# A helical minibinder against an antibiotic biosynthesis monooxygenase

The target was an antibiotic biosynthesis monooxygenase from Acetobacteraceae. Its site lay where helices meet strands, a hydrophobic patch rich in phenylalanine and bordered by polar and charged side chains.

Target sequence: MAGELTVIAELSIPPENREKFLEMCAYDSKHSNADEPDCHSFDVMTSNEDPNLIVLVEIYRDQAAFDVHLKTPHFQKFAEAVKTLGAKENNVRFFTRTAP

Starting binder, 89 residues: NQQEEREELEEELAEYEQELEDAQNAYDGYEEKQRIVQKKKRENGANGEHDEEDDRLEAMIEQKLRQTSADIYLYMLMVANVEHDLAAL

A model of the two together, with the target as the first chain:
């Protein structure tokens, strides 16, 4: 769908906090899909080469939909988990979908 | 030197918190400008009028909204990272 916003966030996590952080990522994903009509997908992926590397791929109808996501309680809980569990963003990238 | 590390992290935190606030303020400003331009275009269209400069302004505002929203998200994560490092001292 033209104009969709894709957010790709790559994060590293201390090994001792990996499982708890994955739970918080899954929590964010579950509520994004269930509670945000304009979140089209929210996928949580782990690297096959580095078990402490996690990638989030999020697709929103548009910029306004992503801005709504940032104000949700599930995002705020995820952001608190980044703080308490020591997740470090390696990069965050934003894309506009031009095809299909 | 833990004292020096704490002071450096506190300075970094203040910097990122300021950048987050600045990005939020910029976003709010462009959001208001967007409402104004969209209203003007709607009113002109009702009168059978079209101003090409309003199209260019709207496109620029949309780009600024995307940029400032990305900054808000990034600085929220950077603040969380520094807060973690401070708590670990």
């Amino acid at each position: 769908m033209a104009g969709e916003l894709t957010v790709i966030a790559e994060l590293s996590i201390p090994p001792e906090n990996r499982e708890k952080f994955l739970e918080m990522c899954a929590y964010d994903s579950k509520h994004s899909n269930a509670d945000e009509p304009d979140c089209h997908s929210f996928d949580v992926m782990t690297s096959n080469e580095d078990p402490n590397l996690i990638v989030l791929v999020e697709i929103y109808r548009d910029q306004a939909a992503f801005d709504v996501h940032l104000k949700t309680p599930h995002f705020q809980k995820f952001a608190e988990a980044v703080k308490t569990l020591g997740a470090k963003e390696n990069n965050v990238r934003f894309f506009t979908r031009t095809a299909p | 030197n833990q004292q020096e590390e704490r002071e450096e992290l506190e300075e970094e935190l203040a910097e990122y918190e300021q950048e987050l606030e600045d990005a939020q303020n910029a976003y709010d400003g462009y959001e208001e400008k967007q409402r104004i331009v969209q209203k003007k275009k709607r009113e002109n269209g009702a009168n059978g009028e079209h101003d090409e400069e309003d199209d260019r302004l709207e496109a620029m505002i949309e780009q600024k909204l995307r940029q400032t929203s990305a900054d808000i998200y990034l600085y929220m994560l950077m603040v969380a990272n520094v807060e973690h490092d401070l708590a670990a001292l």

The binder lay across the site on its second helix, with Tyr73 against the target's Phe66, Leu70, Phe75, Val92 and Phe94. The target's Gln63 and Asp67 flanked one end of the interface, and its Lys83, Lys88 and Glu89 the other. All structures and effects here come from computer predictions of the interface, not from measurement. Each step mutated the binder that was the best design so far.

## Step 1: M78K

Computed binding went up with M78K, and the mutation was kept. Met78, on the binder's second helix, had only grazed the target's Glu89. Lysine packed against that glutamate and formed a salt bridge, so charge pairing probably explains the gain. The binder's Asn81 also gained a hydrogen bond to the target backbone at Ala87.

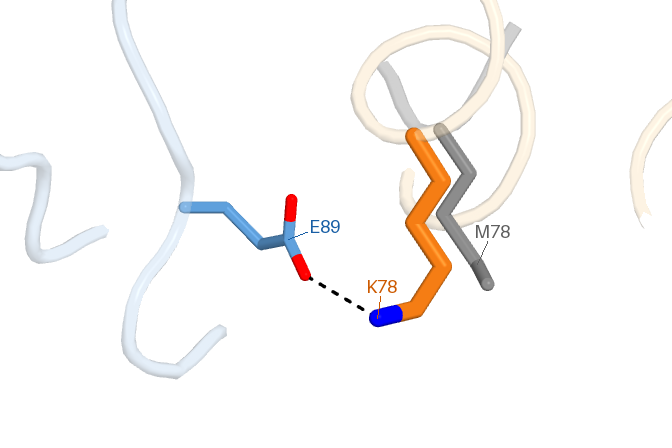
M78K beside Glu89, with the old side chain gray, the new one orange and the target residue blue. Each close-up shows one of several predicted models, with close polar atoms joined by dashes; a bond that most other predictions lack is treated as absent in the text.

## Step 2: A80M

A80M ranked far worse and was dropped. The binder's Ala80 had rested against the target's Val82 and Lys83, and with methionine there the binder could not be placed reliably. The helix probably approaches too closely here to admit a long side chain.

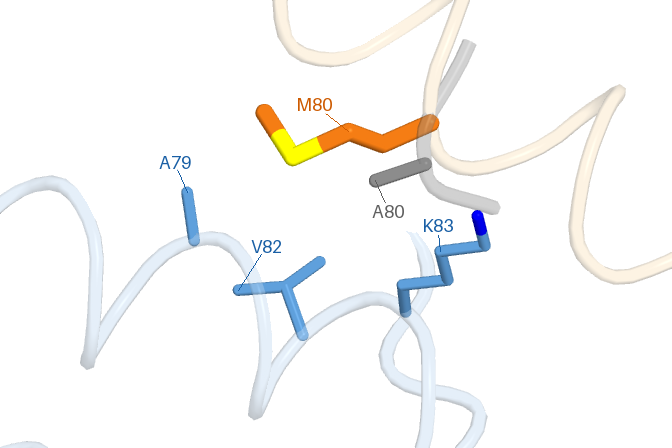
A80M with the target's Ala79, Val82 and Lys83.

## Step 3: R66W/L74E

R66W/L74E came out behind in the prediction and was set aside. Tryptophan kept arginine's contact with the target's Gln63 and added Leu5, while the change from leucine to glutamate shifted position 74 from the target's Glu89 to Val92. A carboxylate between an acid and a hydrophobic residue could be costly, but neither mutation was tested alone.

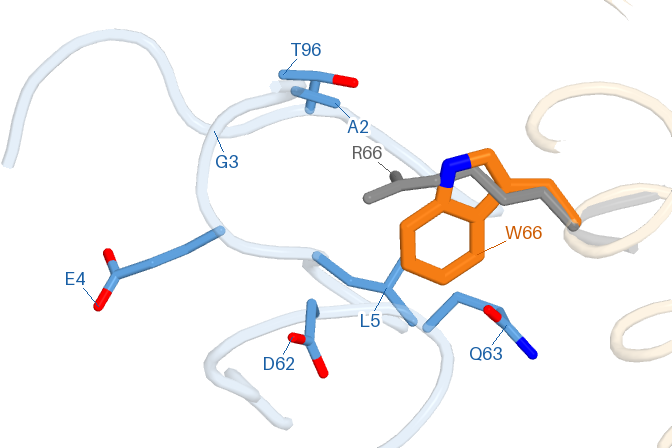
R66W among target residues including Gly3, Leu5, Gln63 and Thr96.

## Step 4: Y27H

With Y27H, on the first helix, the design was more likely to bind, by the model, and this mutation joined M78K. Tyrosine had packed against the target's Asp67 and hydrogen-bonded to it, whereas histidine kept only the bond. At the far end, the binder's Asn81 gained a hydrogen bond to the backbone of target Glu89, and its Asp85 formed a salt bridge with target Lys88. The smaller ring may have let the binder settle better, although its Glu31 now lay near the like charge of target Asp67.

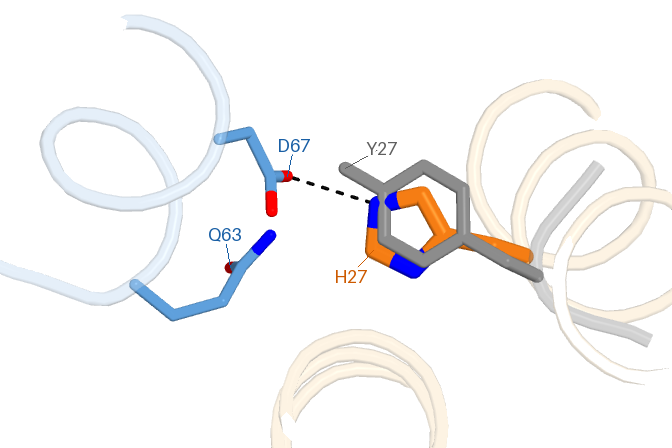
Y27H with the target's Gln63 and Asp67.

## Step 5: S69K/Y73E

Computed binding fell steeply with S69K/Y73E, and the pair was discarded. The binder's Ser69 had hydrogen-bonded to target Asp67, and its Tyr73 had nestled among the target's Val7, Phe66, Leu70, Phe75, Val92 and Phe94. With both replaced by charged residues, no dependable complex was predicted.

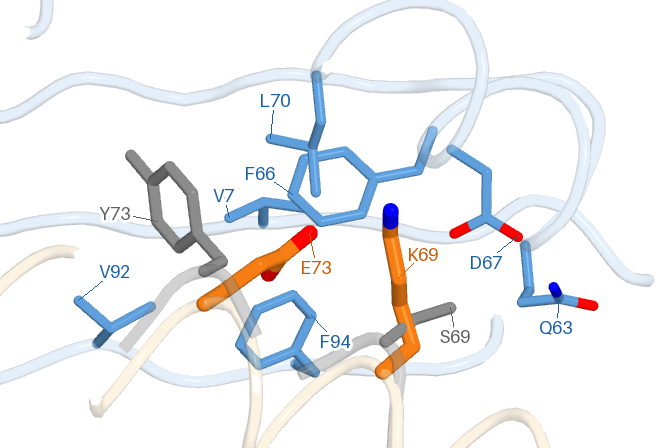
S69K/Y73E laid onto the earlier design's pose, with target residues including Phe66, Asp67, Leu70 and Phe94.

## Step 6: Y73E

Y73E alone ranked far worse and was also rejected. Again the binder found no convincing position, so this mutation was sufficient for a large loss without S69K. Glutamate probably both left the hydrophobic pocket unfilled and brought a charge to a place where it would be costly to bury.

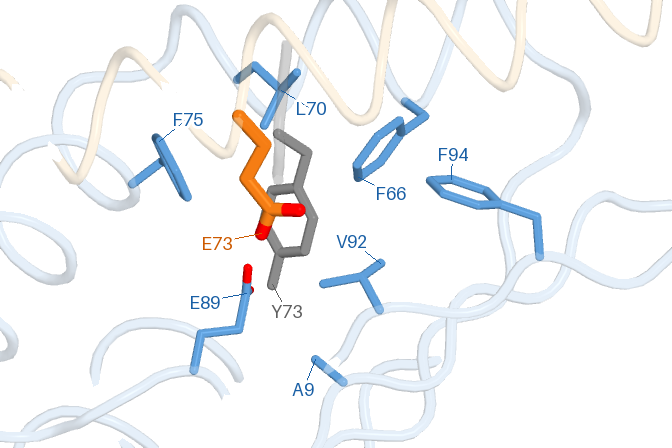
Y73E with target residues including Phe66, Leu70, Phe75, Val92 and Phe94.

## Step 7: I72R

I72R was predicted to be harmful and was not kept. Isoleucine had brushed the target's Leu70, whereas arginine formed a salt bridge with its Asp67. That new contact does not explain the loss, though an ion pair may fail to repay the cost of ordering and desolvating a long side chain.

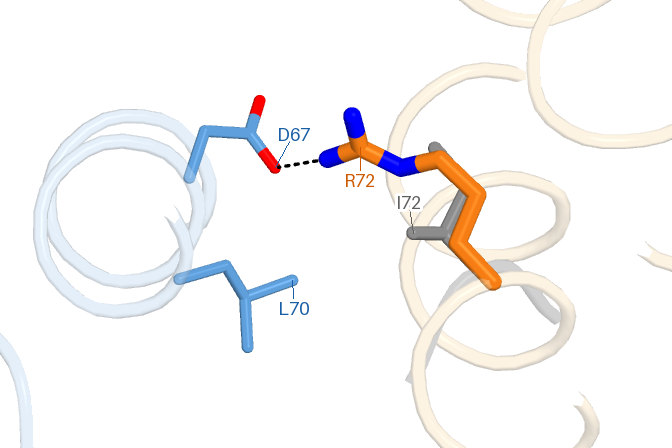
I72R with the target's Asp67 and Leu70.

## Step 8: L74H

L74H lowered computed binding, so leucine stayed. Histidine turned a marginal contact with the target's Glu89 into a hydrogen bond. However, the binder's Lys78 lost its salt bridge to that glutamate, and its Asn81 lost the bond to the same residue's backbone. The new interaction seems to have displaced more useful ones.

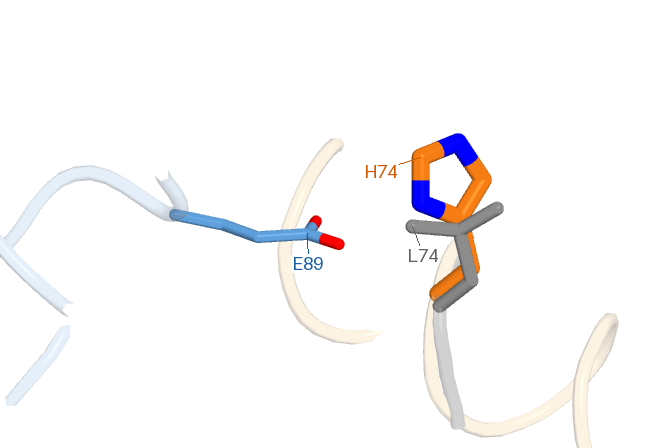
L74H beside the target's Glu89.

## Step 9: S69I/L77H

S69I/L77H came out far behind in the prediction and was dropped. The binder's Ser69 had bonded to target Asp67, and its Leu77 had lain against target Val82 and Glu89. The variant's placement was uncertain. Either losing the hydroxyl or putting a polar ring at a packing position could have been responsible.

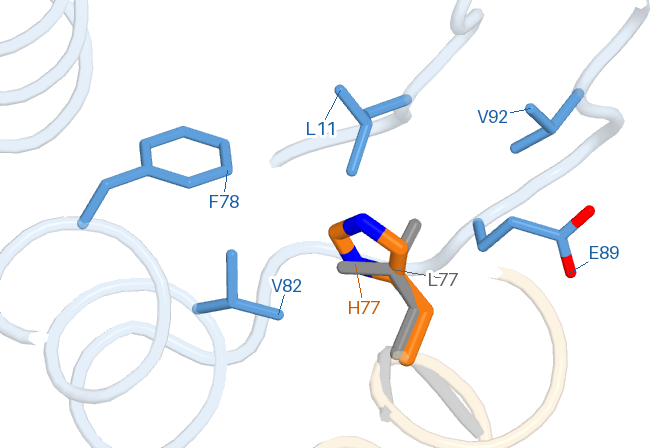
L77H laid onto the earlier design's pose, with the target's Leu11, Phe78, Val82, Glu89 and Val92.

## Step 10: I72L

I72L was predicted to be harmless but offered no gain, so isoleucine remained. Both side chains only skimmed the target's Leu70, as might be expected of similar isomers at the edge of an interface.

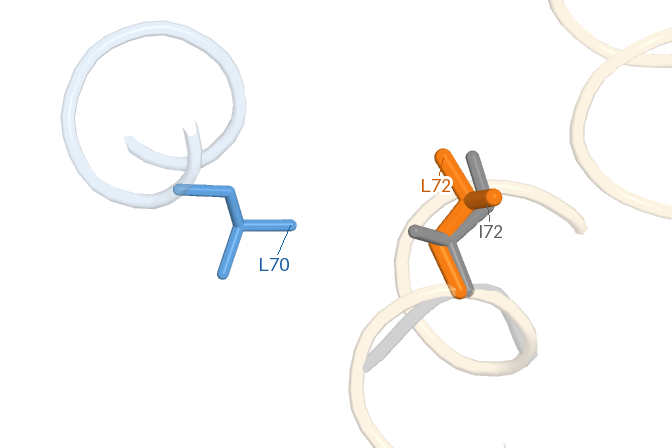
I72L beside the target's Leu70.

## Step 11: L65I/L77Q

By the model, L65I/L77Q was far less likely to bind, and it was rejected. The binder's Leu65 had touched target Gln63, and its Leu77 target Val82 and Glu89, but the variant gave no trustworthy arrangement. This second large loss with a polar residue at position 77 suggests a need for hydrophobic packing there, although each came with another mutation.

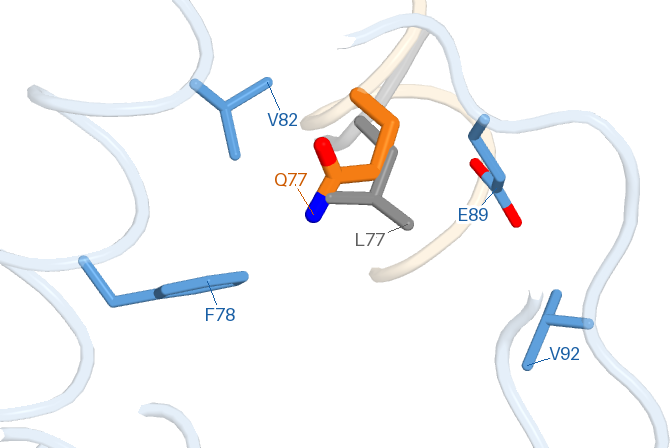
L77Q with the target's Phe78, Val82, Glu89 and Val92.

## Step 12: L65T/A70V

L65T/A70V ranked worse and was left behind. Threonine lacked leucine's steady contact with the target's Gln63, while valine, like alanine, met its Phe94. Farther along, the binder's Asn81 lost its bond to the backbone of target Glu89, and its Asp85 lost the salt bridge with target Lys88. Either β-branched residue may have disturbed the helix or its seating.

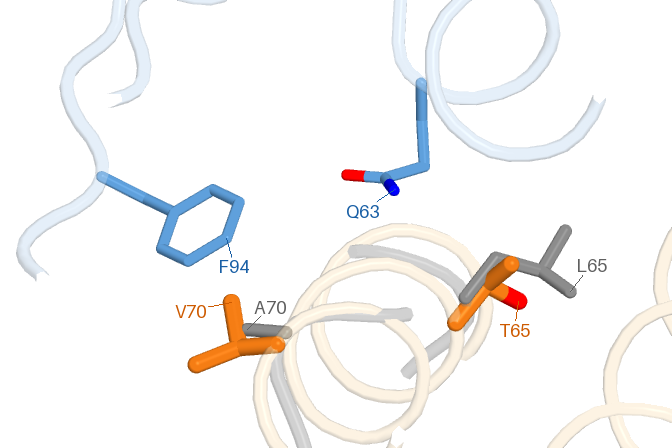
L65T/A70V with the target's Gln63 and Phe94.

## Step 13: M76L

Computed binding hardly moved with M76L, which was not adopted. Leucine lay against the target's Phe75 as methionine had, suggesting that this ring accepts more than one shape of nonpolar partner.

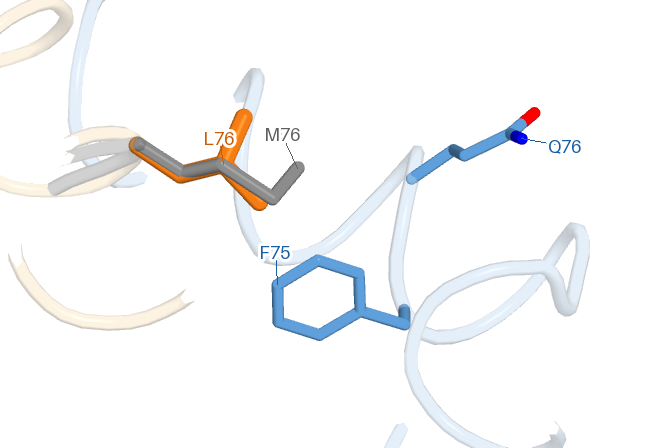
M76L with the target's Phe75 and Gln76.

## Step 14: M76T/N81M

M76T/N81M came out ahead in the prediction and became part of the best design so far. Threonine preserved the contact with target Phe75. At position 81, methionine gave up asparagine's hydrogen bonds to the target backbone at Ala87 and Glu89, and packed along Glu89 as well as Lys88.

Elsewhere, the binder's His27 settled against target Asp67, its Arg66 reached target Leu5 and bonded to the Gly3 backbone, and its Leu77 left target Val82. These scattered changes suggest a small repositioning, and neither mutation can be credited alone.

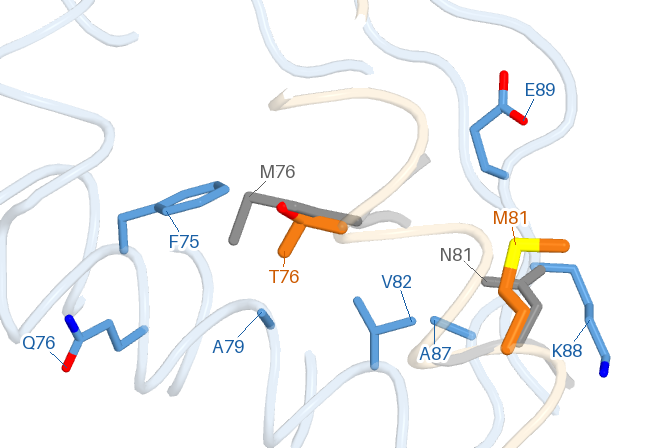
M76T/N81M with target residues including Phe75, Ala87, Lys88 and Glu89.

## Step 15: M81S

M81S ranked about the same, so methionine was retained. Serine traded the packing along target Lys88 and Glu89 for a hydrogen bond to the Ala87 backbone. Among other shifts, the binder's Leu74 and Lys78 closed on target Glu89 as its Leu77 withdrew. Methionine's bulk therefore seems unnecessary for holding the previous gain.

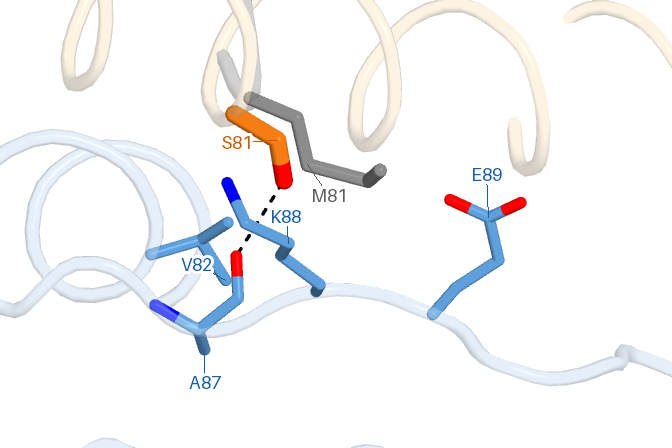
M81S with the target's Val82, Ala87, Lys88 and Glu89.

## Step 16: H84R

H84R was predicted to be very harmful and was discarded. Near the end of the second helix, both side chains lay against the target's Lys83 and Gly86, but arginine moved the backbone hydrogen bond from Lys83 to Thr84. The binder's Glu83 gained a salt bridge with target Lys83, and its Arg66 lost touch with target Leu5. These modest changes do not account for so large a drop.

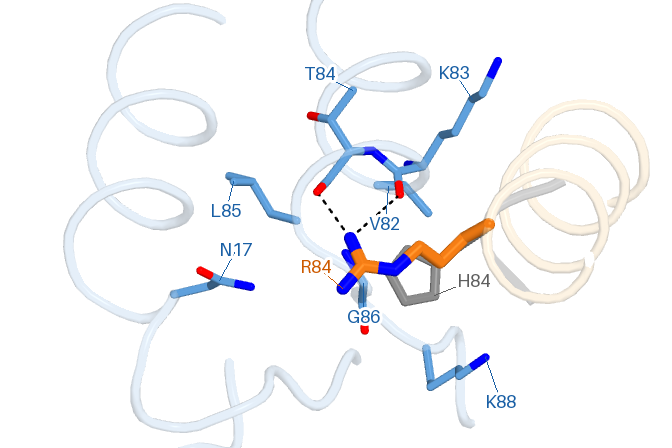
H84R with target residues including Lys83, Thr84 and Gly86.

## Step 17: L74I

L74I finished level in the prediction and was not carried forward. Where leucine had grazed target Glu89, isoleucine leaned on target Phe94, while the binder's Tyr73 lost contact with target Val7. The two packing changes may have offset each other.

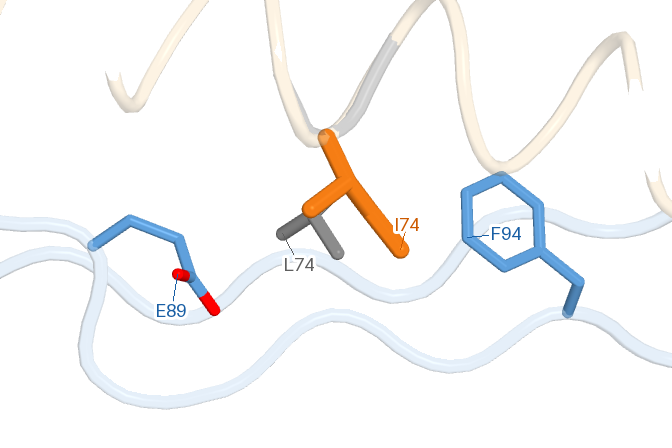
L74I with the target's Glu89 and Phe94.

## Y27H/M76T/M78K/N81M

The best design overall came from step 14 and carried Y27H/M76T/M78K/N81M. It ranked far better than the start, and its interface was predicted with confidence.

Final sequence: NQQEEREELEEELAEYEQELEDAQNAHDGYEEKQRIVQKKKRENGANGEHDEEDDRLEAMIEQKLRQTSADIYLYTLKVAMVEHDLAAL

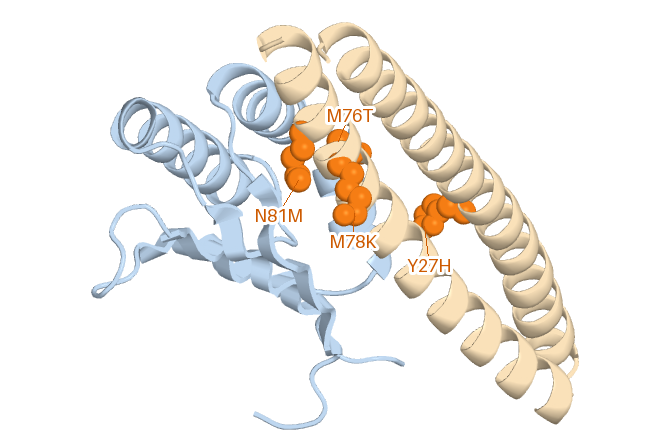
The final complex, with the target pale blue, the binder pale orange and the side chains that differ from the start as orange spheres.

## What this target wants from a binder

The predictions favor a helix that sets an aromatic residue, Tyr73, into the target's phenylalanine-lined pocket. Along the same face they favor a small Ala80, His84 against the target's Lys83 and Gly86, and probably a hydrophobic Leu77. At the margins, the binder's Lys78 suits target Glu89, and its His27 offers target Asp67 a compact hydrogen-bonding partner. The binder's Leu65, Arg66, Ser69 and Ala70 also line the interface, but were changed only in paired mutations, so their individual needs remain uncertain.

Other binder positions were more forgiving in the model: 72 and 74 accepted leucine or isoleucine, 76 methionine, leucine or threonine, and 81 methionine or serine.

The predictions disfavor glutamate at binder position 73, a long side chain at 80, arginine at 72 or 84, and probably polar residues at 74 and 77. An added salt bridge or hydrogen bond was no guarantee of better computed binding, and each has to be weighed against the contacts it may displace.